# Nanobody mutations against a halobacterial output domain

The site on this target, a halobacterial output domain-containing protein from Natrialbaceae, poses a mixed chemical problem. Its short helices and loops place hydrophobic side chains, which favor burial, beside acidic ones, which are costly to remove from water without a polar partner. The binder, a 115-residue nanobody, has to accommodate both.

Target sequence: MKSQTMRRECEQLSFRVIEAIADTMETDVIDLQPPLYSVIDPTALDLLFSGSGPIRVEFGYEGHTILVDADRTIAVDGTVYD

Starting binder: QVQLQESGGGLVQPGGSLRLSCAASGSLSSNAILGWYRQPPGKQREWVATIDNKDKTNYADSVKGRFAISRDNAKNTVYLQMNDLKPEDTAVYYCNAFDSRGLSWGQGTQVTVSS

Folding the sequences together gives this model.
């Protein structure tokens, strides 16, 4: 298993987001309903953050609020993930 | 990025069966979430089925009991067995893979259910 630091360096933002959501909801990614793609396009999310611009994205998922800041910090209901 | 290629689509009569295949090229991590989606004519792409690295599966209500997703790790391939096909199953079917390198889509394969 890769170290936490190497994992984050190689992981796309969208995958970090779905893991954060699953962790908050205390479930496996596969059990998330609806699938994340139905709420926000993971590819589009990754593309938005591929530049260096000051982008912030906030969206809702099943009553939770997900925020991705310009530095790619992820928060779910205010709890910061990696 | 993994490249995905679907096959197995075609024209089939109501009540018939088809098996879709999706072959991955390049590395596909063992923790990938693999899935099938479909886009019916004039509608948005919708989820069909998902399988994870532990072979846990999930299905849309409209296909439960009729469709089965599976994977063959040695071949880097995911399958969708579609039984008891109905006209409303007509769509372009897309496989996808979601892992630490993001979401990848195949180009789609047409399934047409018509008498």
């Amino acid at each position: 298993m890769k170290s936490q630091t190497m994992r984050r360096e190689c992981e796309q933002l969208s995958f970090r987001v779905i893991e954060a959501i699953a962790d908050t909801m205390e479930t496996d990614v596969i059990d998330l309903q609806p699938p994340l793609y139905s709420v926000i396009d993971p590819t589009a999310l990754d593309l938005l953050f591929s530049g260096s611009g000051p982008i912030r994205v906030e969206f809702g998922y099943e009553g939770h609020t997900i925020l991705v800041d310009a530095d790619r910090t992820i928060a779910v209901d205010g709890t910061v993930y990696d | 990025q993994v490249q995905l290629q679907e096959s197995g689509g075609g024209l089939v009569q109501p009540g018939g069966s088809l098996r879709l295949s999706c072959a991955a090229s390049g590395s596909l991590s063992s923790n990938a979430i693999l899935g099938w989606y479909r886009q019916p004519p004039g509608k948005q792409r919708e989820w069909v089925a998902t399988i994870d690295n532990k072979d846990k599966t999930n299905y849309a209500d409209s296909v439960k009991g009729r469709f089965a997703i599976s994977r063959d790790n040695a071949k880097n391939t995911v399958y969708l067995q579609m039984n008891d096909l109905k006209p409303e199953d007509t769509a372009v079917y897309y496989c996808n893979a979601f892992d630490s390198r993001g979401l990848s889509w195949g180009q789609g394969t047409q399934v047409t259910v018509s008498s």

All structures and binding effects described here are computed predictions, not laboratory measurements. Residues are numbered sequentially along each chain rather than by an antibody scheme. Each variant mutates the incumbent, the best binder so far, and is compared with it.

## Lys56His

Binder Lys56, in CDR2, forms salt bridges with target Asp28 and Asp31 and rests against target Ile30. The predicted outcome of Lys56His for engagement of the target is a loss, and the starting design stays. The variant has no reliable docking position. Histidine is shorter and mostly neutral, so it probably cannot serve both carboxylates.

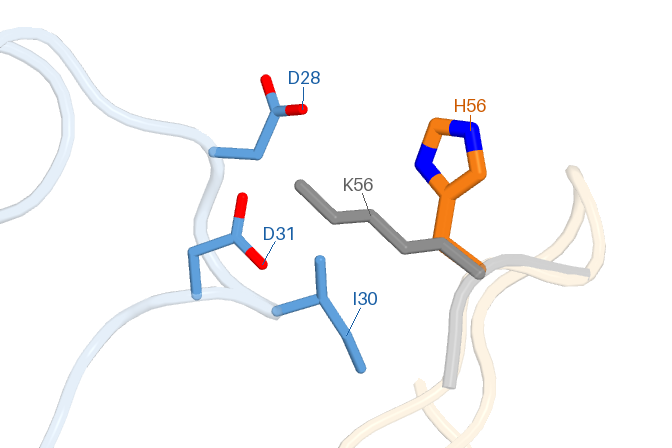
Lys56His near target Asp28, Ile30 and Asp31, with the old side chain gray, the new one orange and target residues blue. Only one of the repeated predictions is pictured each time, with dashes for its possible hydrogen bonds; the text goes by what most predictions agree on, which may be fewer bonds.

## Ile33Ser

Binder Ile33, in CDR1, packs against target Val29. In the Ile33Ser variant, the modelled bond with the target is weaker than in the incumbent, which is retained. The complex is too uncertain to assign contacts, but a small hydroxyl side chain plausibly leaves the hydrophobic valine poorly covered.

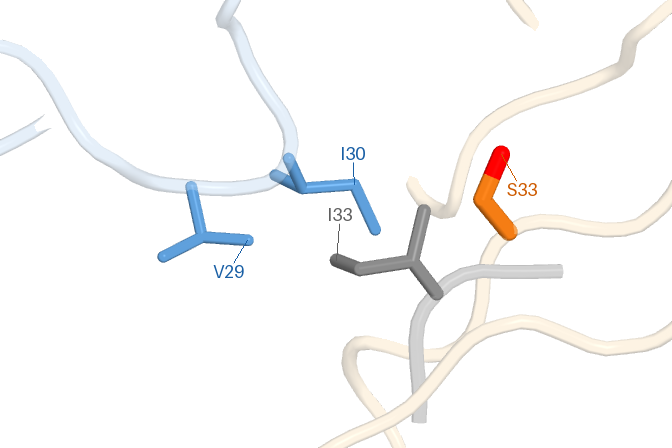
Ile33Ser with target Val29 and Ile30.

## Ile33Thr, Ser100Glu and Gly102Lys

Ile33 again starts against target Val29. In CDR3, Ser100 lies against target Glu11 and shares a backbone hydrogen bond with target Gln12, while Gly102 grazes target Gln12, Ser14 and Asp46. Predicted binding worsens, no dependable pose emerges, and the mutations are dropped. Lost hydrophobic surface at 33, repulsion between glutamates at 100 and crowding at 102 are all possible, but cannot be separated.

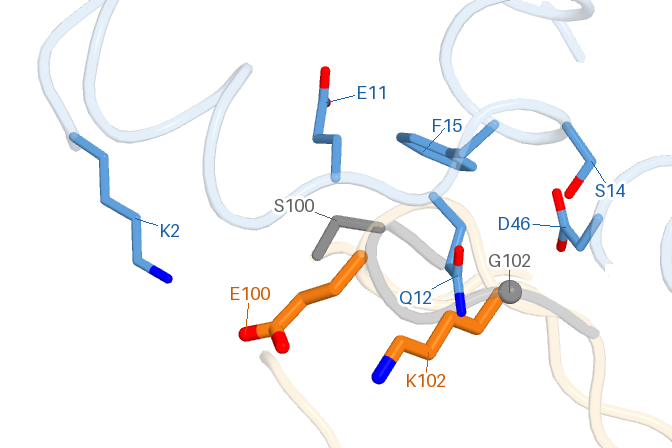
Ser100Glu and Gly102Lys overlaid on the earlier pose, near target Glu11, Gln12, Ser14 and Asp46.

## Gly102Thr

This variant changes only Gly102, with its marginal contacts to target Gln12, Ser14 and Asp46. The computed outcome is a loss, so the incumbent stands. The binder's placement becomes uncertain. Glycine may supply a backbone conformation or a close approach that branched threonine cannot.

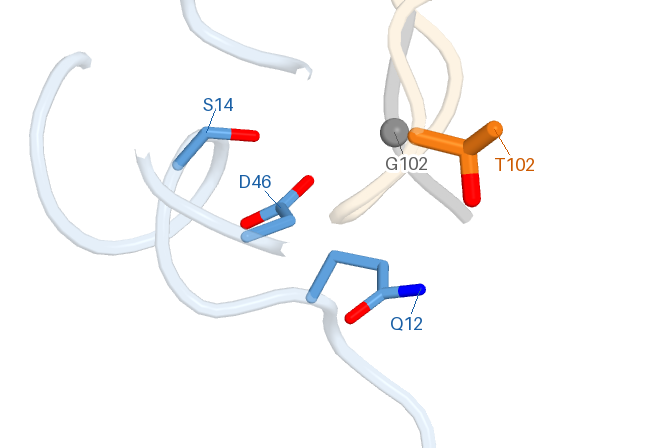
Gly102Thr overlaid on the earlier pose, with target Gln12, Ser14 and Asp46.

## Leu103Met

Leu103, in CDR3, packs against target Pro42. With Leu103Met, the predicted bond is much stronger, and the variant becomes the incumbent. Met103 keeps the proline contact and adds target Tyr37, which the binder's own Tyr37, Arg45 and Trp105 contact in the starting design. The longer, flexible side chain probably spans the two target rings better than leucine, tying CDR3 to this framework patch.

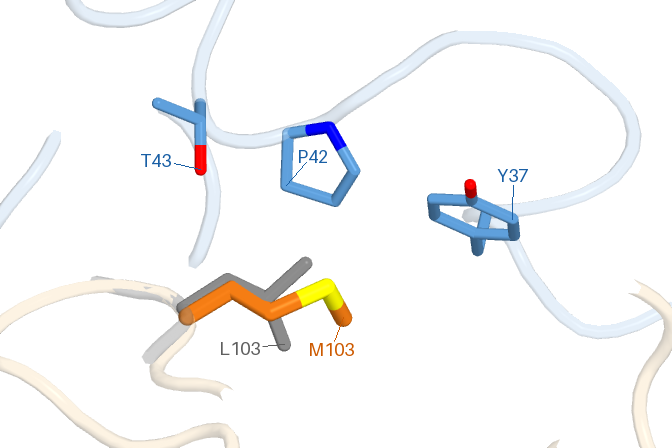
Leu103Met with target Tyr37, Pro42 and Thr43.

## Ser100Gln

Ser100 sits against target Glu11 and bonds through its backbone to target Gln12. The predicted verdict on Ser100Gln is worsened binding, and serine stays. Gln100 preserves both interactions and also reaches target Phe15, so the contacts do not explain the loss. Immobilizing a longer polar side chain may cost more than the added contact returns.

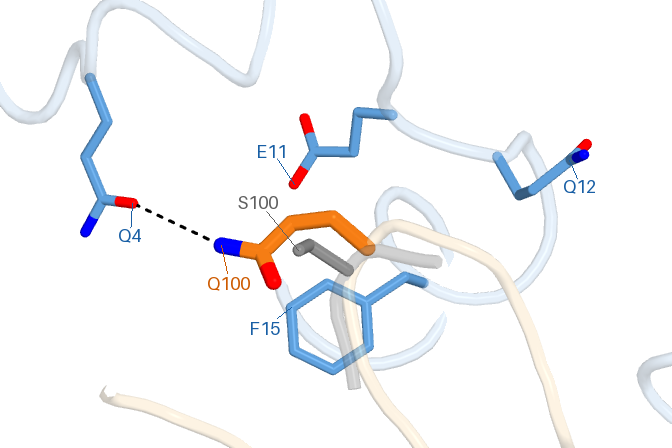
Ser100Gln with target Gln4, Glu11, Gln12 and Phe15.

## Asp99Gly

Asp99, in CDR3, only brushes target Phe15. The expected outcome of Asp99Gly is a large loss, and it is not adopted. No trustworthy complex is obtained. So faint a contact hardly accounts for this; the aspartate may instead help shape the loop in this sequence context.

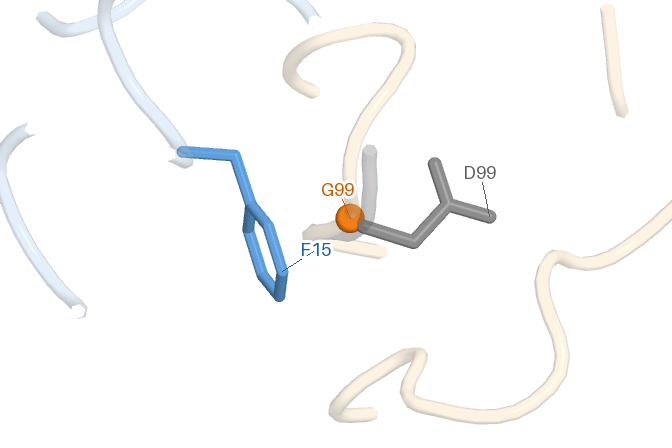
Asp99Gly overlaid on the earlier pose, with target Phe15.

## Thr50Ser

In the incumbent, CDR2 residue Thr50 is at the edge of contact with target Ile30. The Thr50Ser variant has a stronger modelled bond and takes over as incumbent. Ser50 touches Ile30 just as lightly, leaving the gain unexplained by contacts. Removing a methyl group might let neighboring residues settle around the isoleucine.

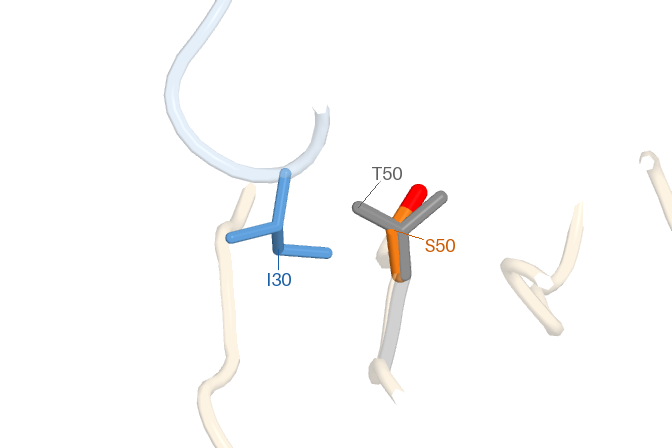
Thr50Ser with target Ile30.

## Asp99Gly

The same mutation now enters a binder carrying Ser50 and Met103, where Asp99 still skims target Phe15. Predicted binding worsens sharply, again without a credible pose, and the incumbent is kept. Serine at 50 evidently does not compensate for whatever the aspartate provides.

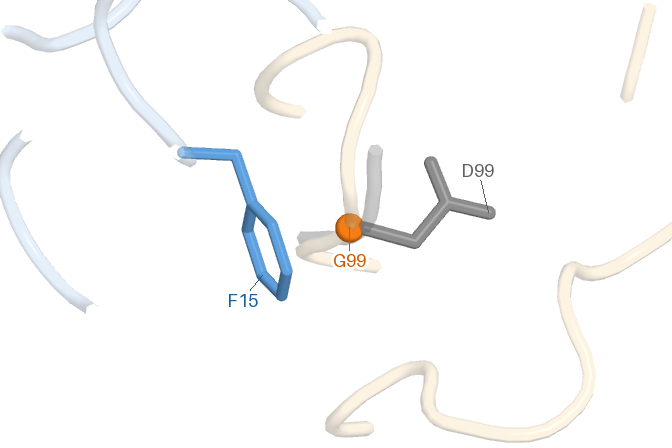
Asp99Gly in the Ser50 binder, overlaid on the earlier pose, with target Phe15.

## Asn58Ala, Asp99Gly and Arg101Tyr

Asn58, in CDR2, hydrogen-bonds to the backbone of target Ile30. In CDR3, Asp99 and Arg101 lightly touch target Phe15 and Gln12, respectively. The computed outcome is an improvement, and all three mutations are carried forward.

Ala58 replaces the hydrogen bond with packing on Ile30, while Gly99 and Tyr101 remain peripheral. Binder Ser50 now packs against Ile30 too, and Ser100 gains a hydrogen bond to target Glu11. No single mutation can be credited, but Gly99, damaging twice on its own, is accommodated here. One possibility is that removing Asp99 and Arg101 together preserves the loop's charge balance.

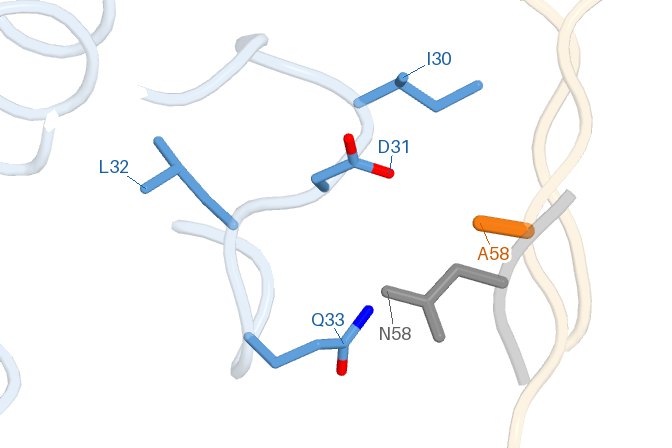
Asn58Ala with target Ile30, Asp31, Leu32 and Gln33.

## Ile51Leu, Ala58Val and Gly102Tyr

In CDR2, Ile51 grazes target Ile30 and Ala58 packs against it; Gly102 remains loosely beside target Gln12, Ser14 and Asp46. The predicted bond is much weaker in this variant, which is discarded.

Leu51 and Val58 retain their predecessors' contacts. Binder Tyr102 and Gly99 gain backbone hydrogen bonds to target Gln12, and Tyr101 packs on target Glu11. However, Lys56 loses its salt bridge to target Asp28, Phe98 loses target Leu36, and Met103 loses target Tyr37. Added bulk may shift the binder away from these anchors, although the responsible mutation is not isolated.

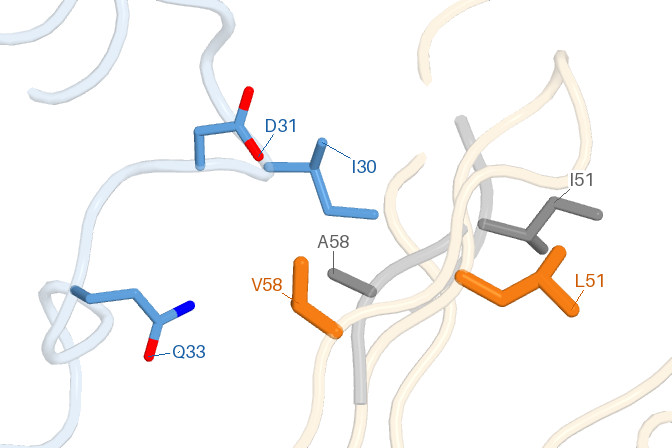
Ala58Val and Ile51Leu with target Ile30, Asp31 and Gln33.

## Gly99Glu, Tyr101Met and Gly102Lys

All three CDR3 positions make only glancing contacts: Gly99 with target Phe15, Tyr101 with target Gln12, and Gly102 with target Gln12, Ser14 and Asp46. Modelled binding worsens greatly, and the incumbent remains. The variant cannot be placed with confidence. Replacing two glycines with long charged residues could reshape the loop, and any attraction between Lys102 and the target's acids appears insufficient.

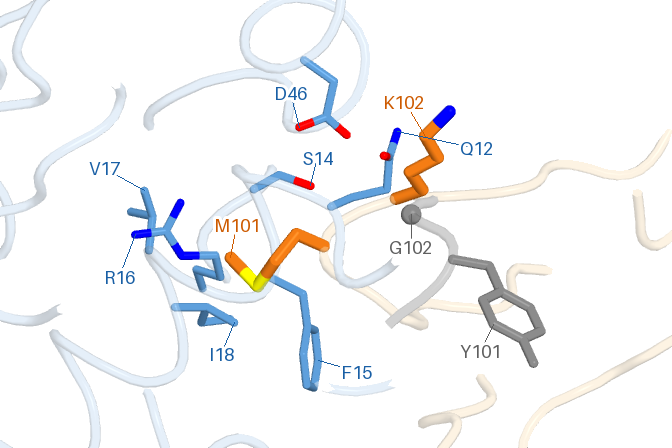
Tyr101Met and Gly102Lys overlaid on the earlier pose, near target Gln12, Ser14, Phe15 and Asp46.

## Thr57Ser

Thr57, in CDR2, makes minimal contact with target Ile30. The predicted outcome of Thr57Ser is essentially no change, so threonine is kept. Ser57 has the same slight contact, suggesting that the methyl group contributes little to the interface.

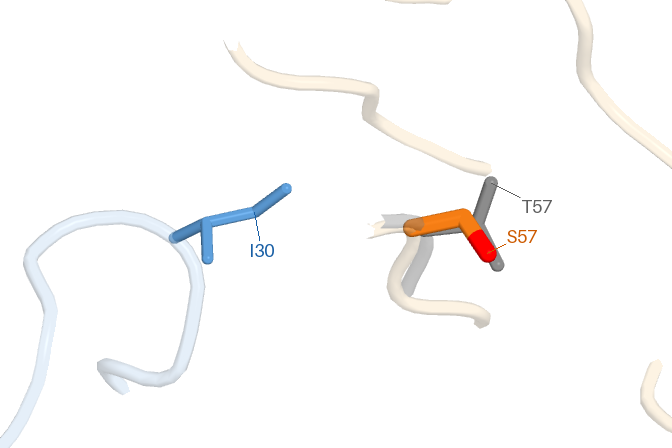
Thr57Ser with target Ile30.

## Lys56Tyr

Lys56 still bridges target Asp28 and Asp31 while lying against target Ile30. In the Lys56Tyr variant, the expected bond is far weaker and the pose is unresolved, so lysine stays. Tyrosine offers hydrophobic surface but no positive charge. Together with the histidine result, this suggests that the aspartate pair needs a cation on a flexible chain.

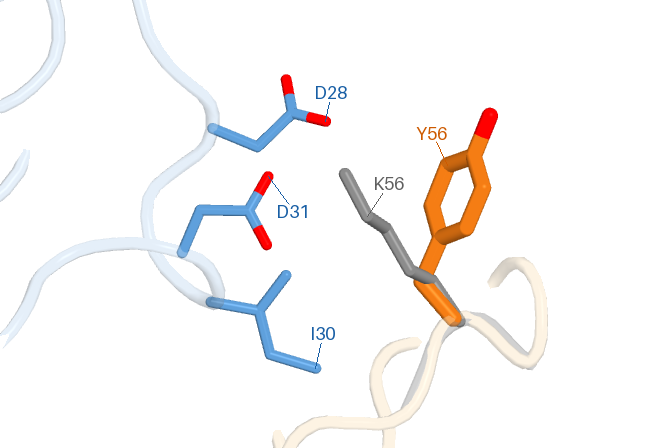
Lys56Tyr overlaid on the earlier pose, with target Asp28, Ile30 and Asp31.

## Phe98Gly

Phe98, in CDR3, nestles among target Ser14, Phe15, Ile18, Leu36 and Pro42. Predicted binding worsens severely with Phe98Gly, which is rejected. No reliable arrangement is found for the complex. Deleting the ring probably empties this largely hydrophobic pocket and loosens the loop as well.

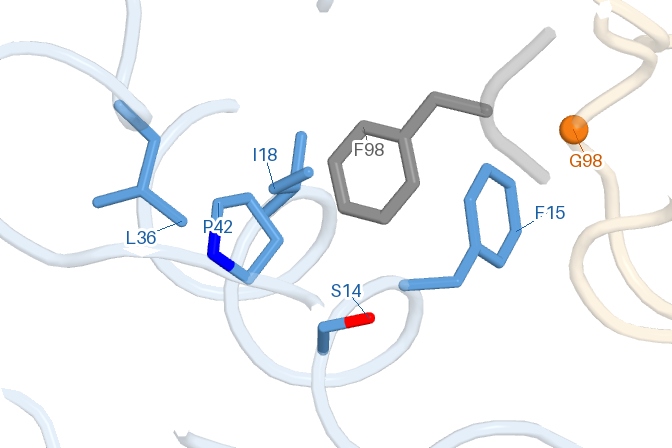
Phe98Gly with target Ser14, Phe15, Ile18, Leu36 and Pro42.

## Gly102Thr

Threonine is now tested in the loop containing Gly99, Tyr101 and Met103, where Gly102 still just reaches target Gln12, Ser14 and Asp46. The computed outcome is a large loss, and glycine is retained.

Thr102 and Gly99 form backbone hydrogen bonds to target Gln12, while Tyr101 bonds to the backbone of target Arg7 and packs on target Glu11. Meanwhile, binder Ile33, Phe98 and Met103 lose target Ile30, Leu36 and Tyr37, respectively. The pattern resembles that of the Tyr102 variant, now from one mutation. A side chain at 102 seems to trade hydrophobic packing for less valuable peripheral contacts.

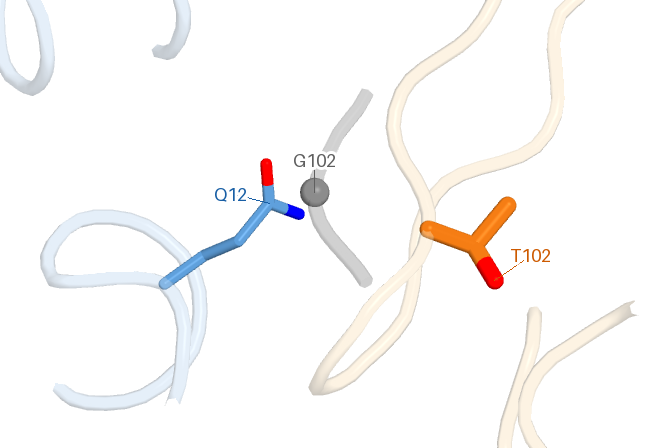
Gly102Thr with target Gln12, the old binder overlaid on the new pose.

## Ser50Thr, Asp52Asn and Phe98Met

CDR2 residues Ser50 and Asp52 both pack on target Ile30, and Phe98 occupies its pocket between target Ser14, Phe15, Ile18, Leu36 and Pro42. The modelled bond is much weaker than in the incumbent, which stays.

Asn52 keeps its contact, but Thr50 draws back from Ile30 and Met98 misses Leu36. Binder Lys56 also loses its salt bridge to target Asp28, and Ser100 its hydrogen bond to target Glu11. Methionine may fill the pocket less well than a ring, but the variant also reverses the favorable Thr50Ser, so the cause remains open.

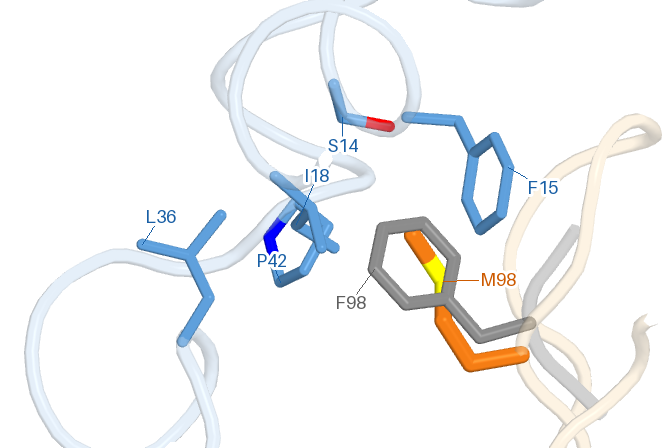
Phe98Met with target Ser14, Phe15, Ile18, Leu36 and Pro42.

## Ala58Asn, Ser100Arg and Tyr101Ala

Ala58 rests on target Ile30. Ser100 packs against target Glu11 and hydrogen-bonds to it and to the target Gln12 backbone, while Tyr101 grazes Gln12. Predicted binding worsens markedly, no convincing pose results, and the mutations are dropped. Arginine may be too large for position 100 despite the nearby acid. The variant also removes both mutations that accompanied Gly99, which could contribute.

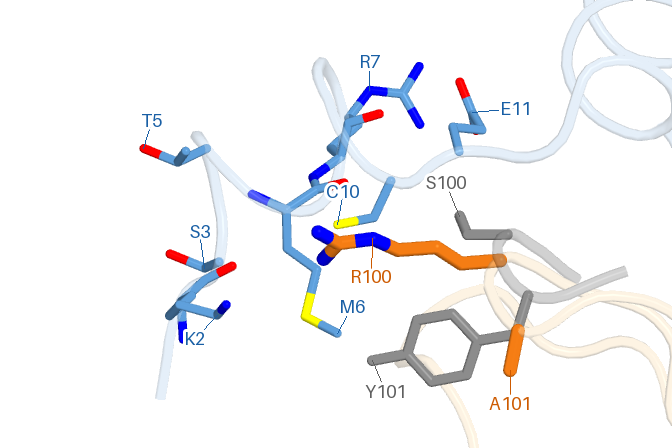
Ser100Arg and Tyr101Ala overlaid on the earlier pose, near target Met6, Arg7, Cys10 and Glu11.

## The resulting design

The best design carries Thr50Ser, Asn58Ala, Asp99Gly, Arg101Tyr and Leu103Met. It is predicted to bind far better than the starting nanobody, with a confidently modelled interface.

Final binder: QVQLQESGGGLVQPGGSLRLSCAASGSLSSNAILGWYRQPPGKQREWVASIDNKDKTAYADSVKGRFAISRDNAKNTVYLQMNDLKPEDTAVYYCNAFGSYGMSWGQGTQVTVSS

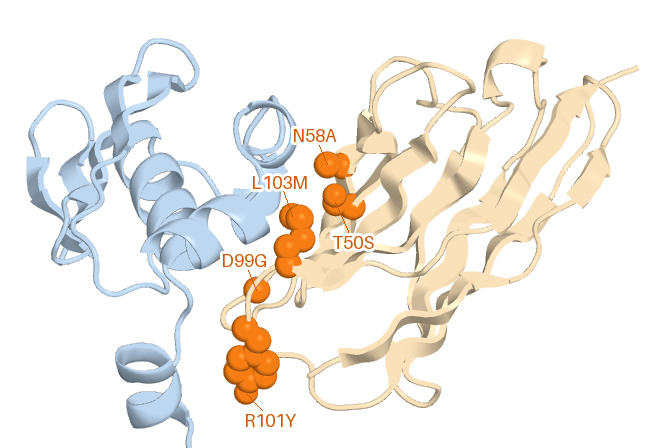
The final complex, with the target pale blue, the binder pale orange and side chains that differ from the start as orange spheres.

## What this target wants from a binder

The predictions favor hydrophobic coverage of three regions. The pocket lined by target Phe15, Ile18, Leu36 and Pro42 suits phenylalanine at binder position 98. Target Tyr37 and Pro42 suit a flexible methionine at 103, supported by framework Tyr37, Arg45 and Trp105, with Trp47 covering nearby target Gln33 and Pro35. Target Val29 and Ile30 suit isoleucine at 33, with compact Ser50, Asp52 and Ala58 around Ile30, although only serine's benefit is isolated among those three.

For the acidic groups, the predictions favor lysine at 56, bridging target Asp28 and Asp31, and a small serine at 100 beside target Glu11. Glycine is preferred at 102, while 57 accepts serine or threonine. Gly99 is favored only in company with Ala58 and Tyr101.

The changes to avoid are rings at 56, small polar residues at 33, loss of the ring at 98, and added bulk at 100 or 102. Extra hydrogen bonds at the rim are not predicted to repay the loss of hydrophobic packing.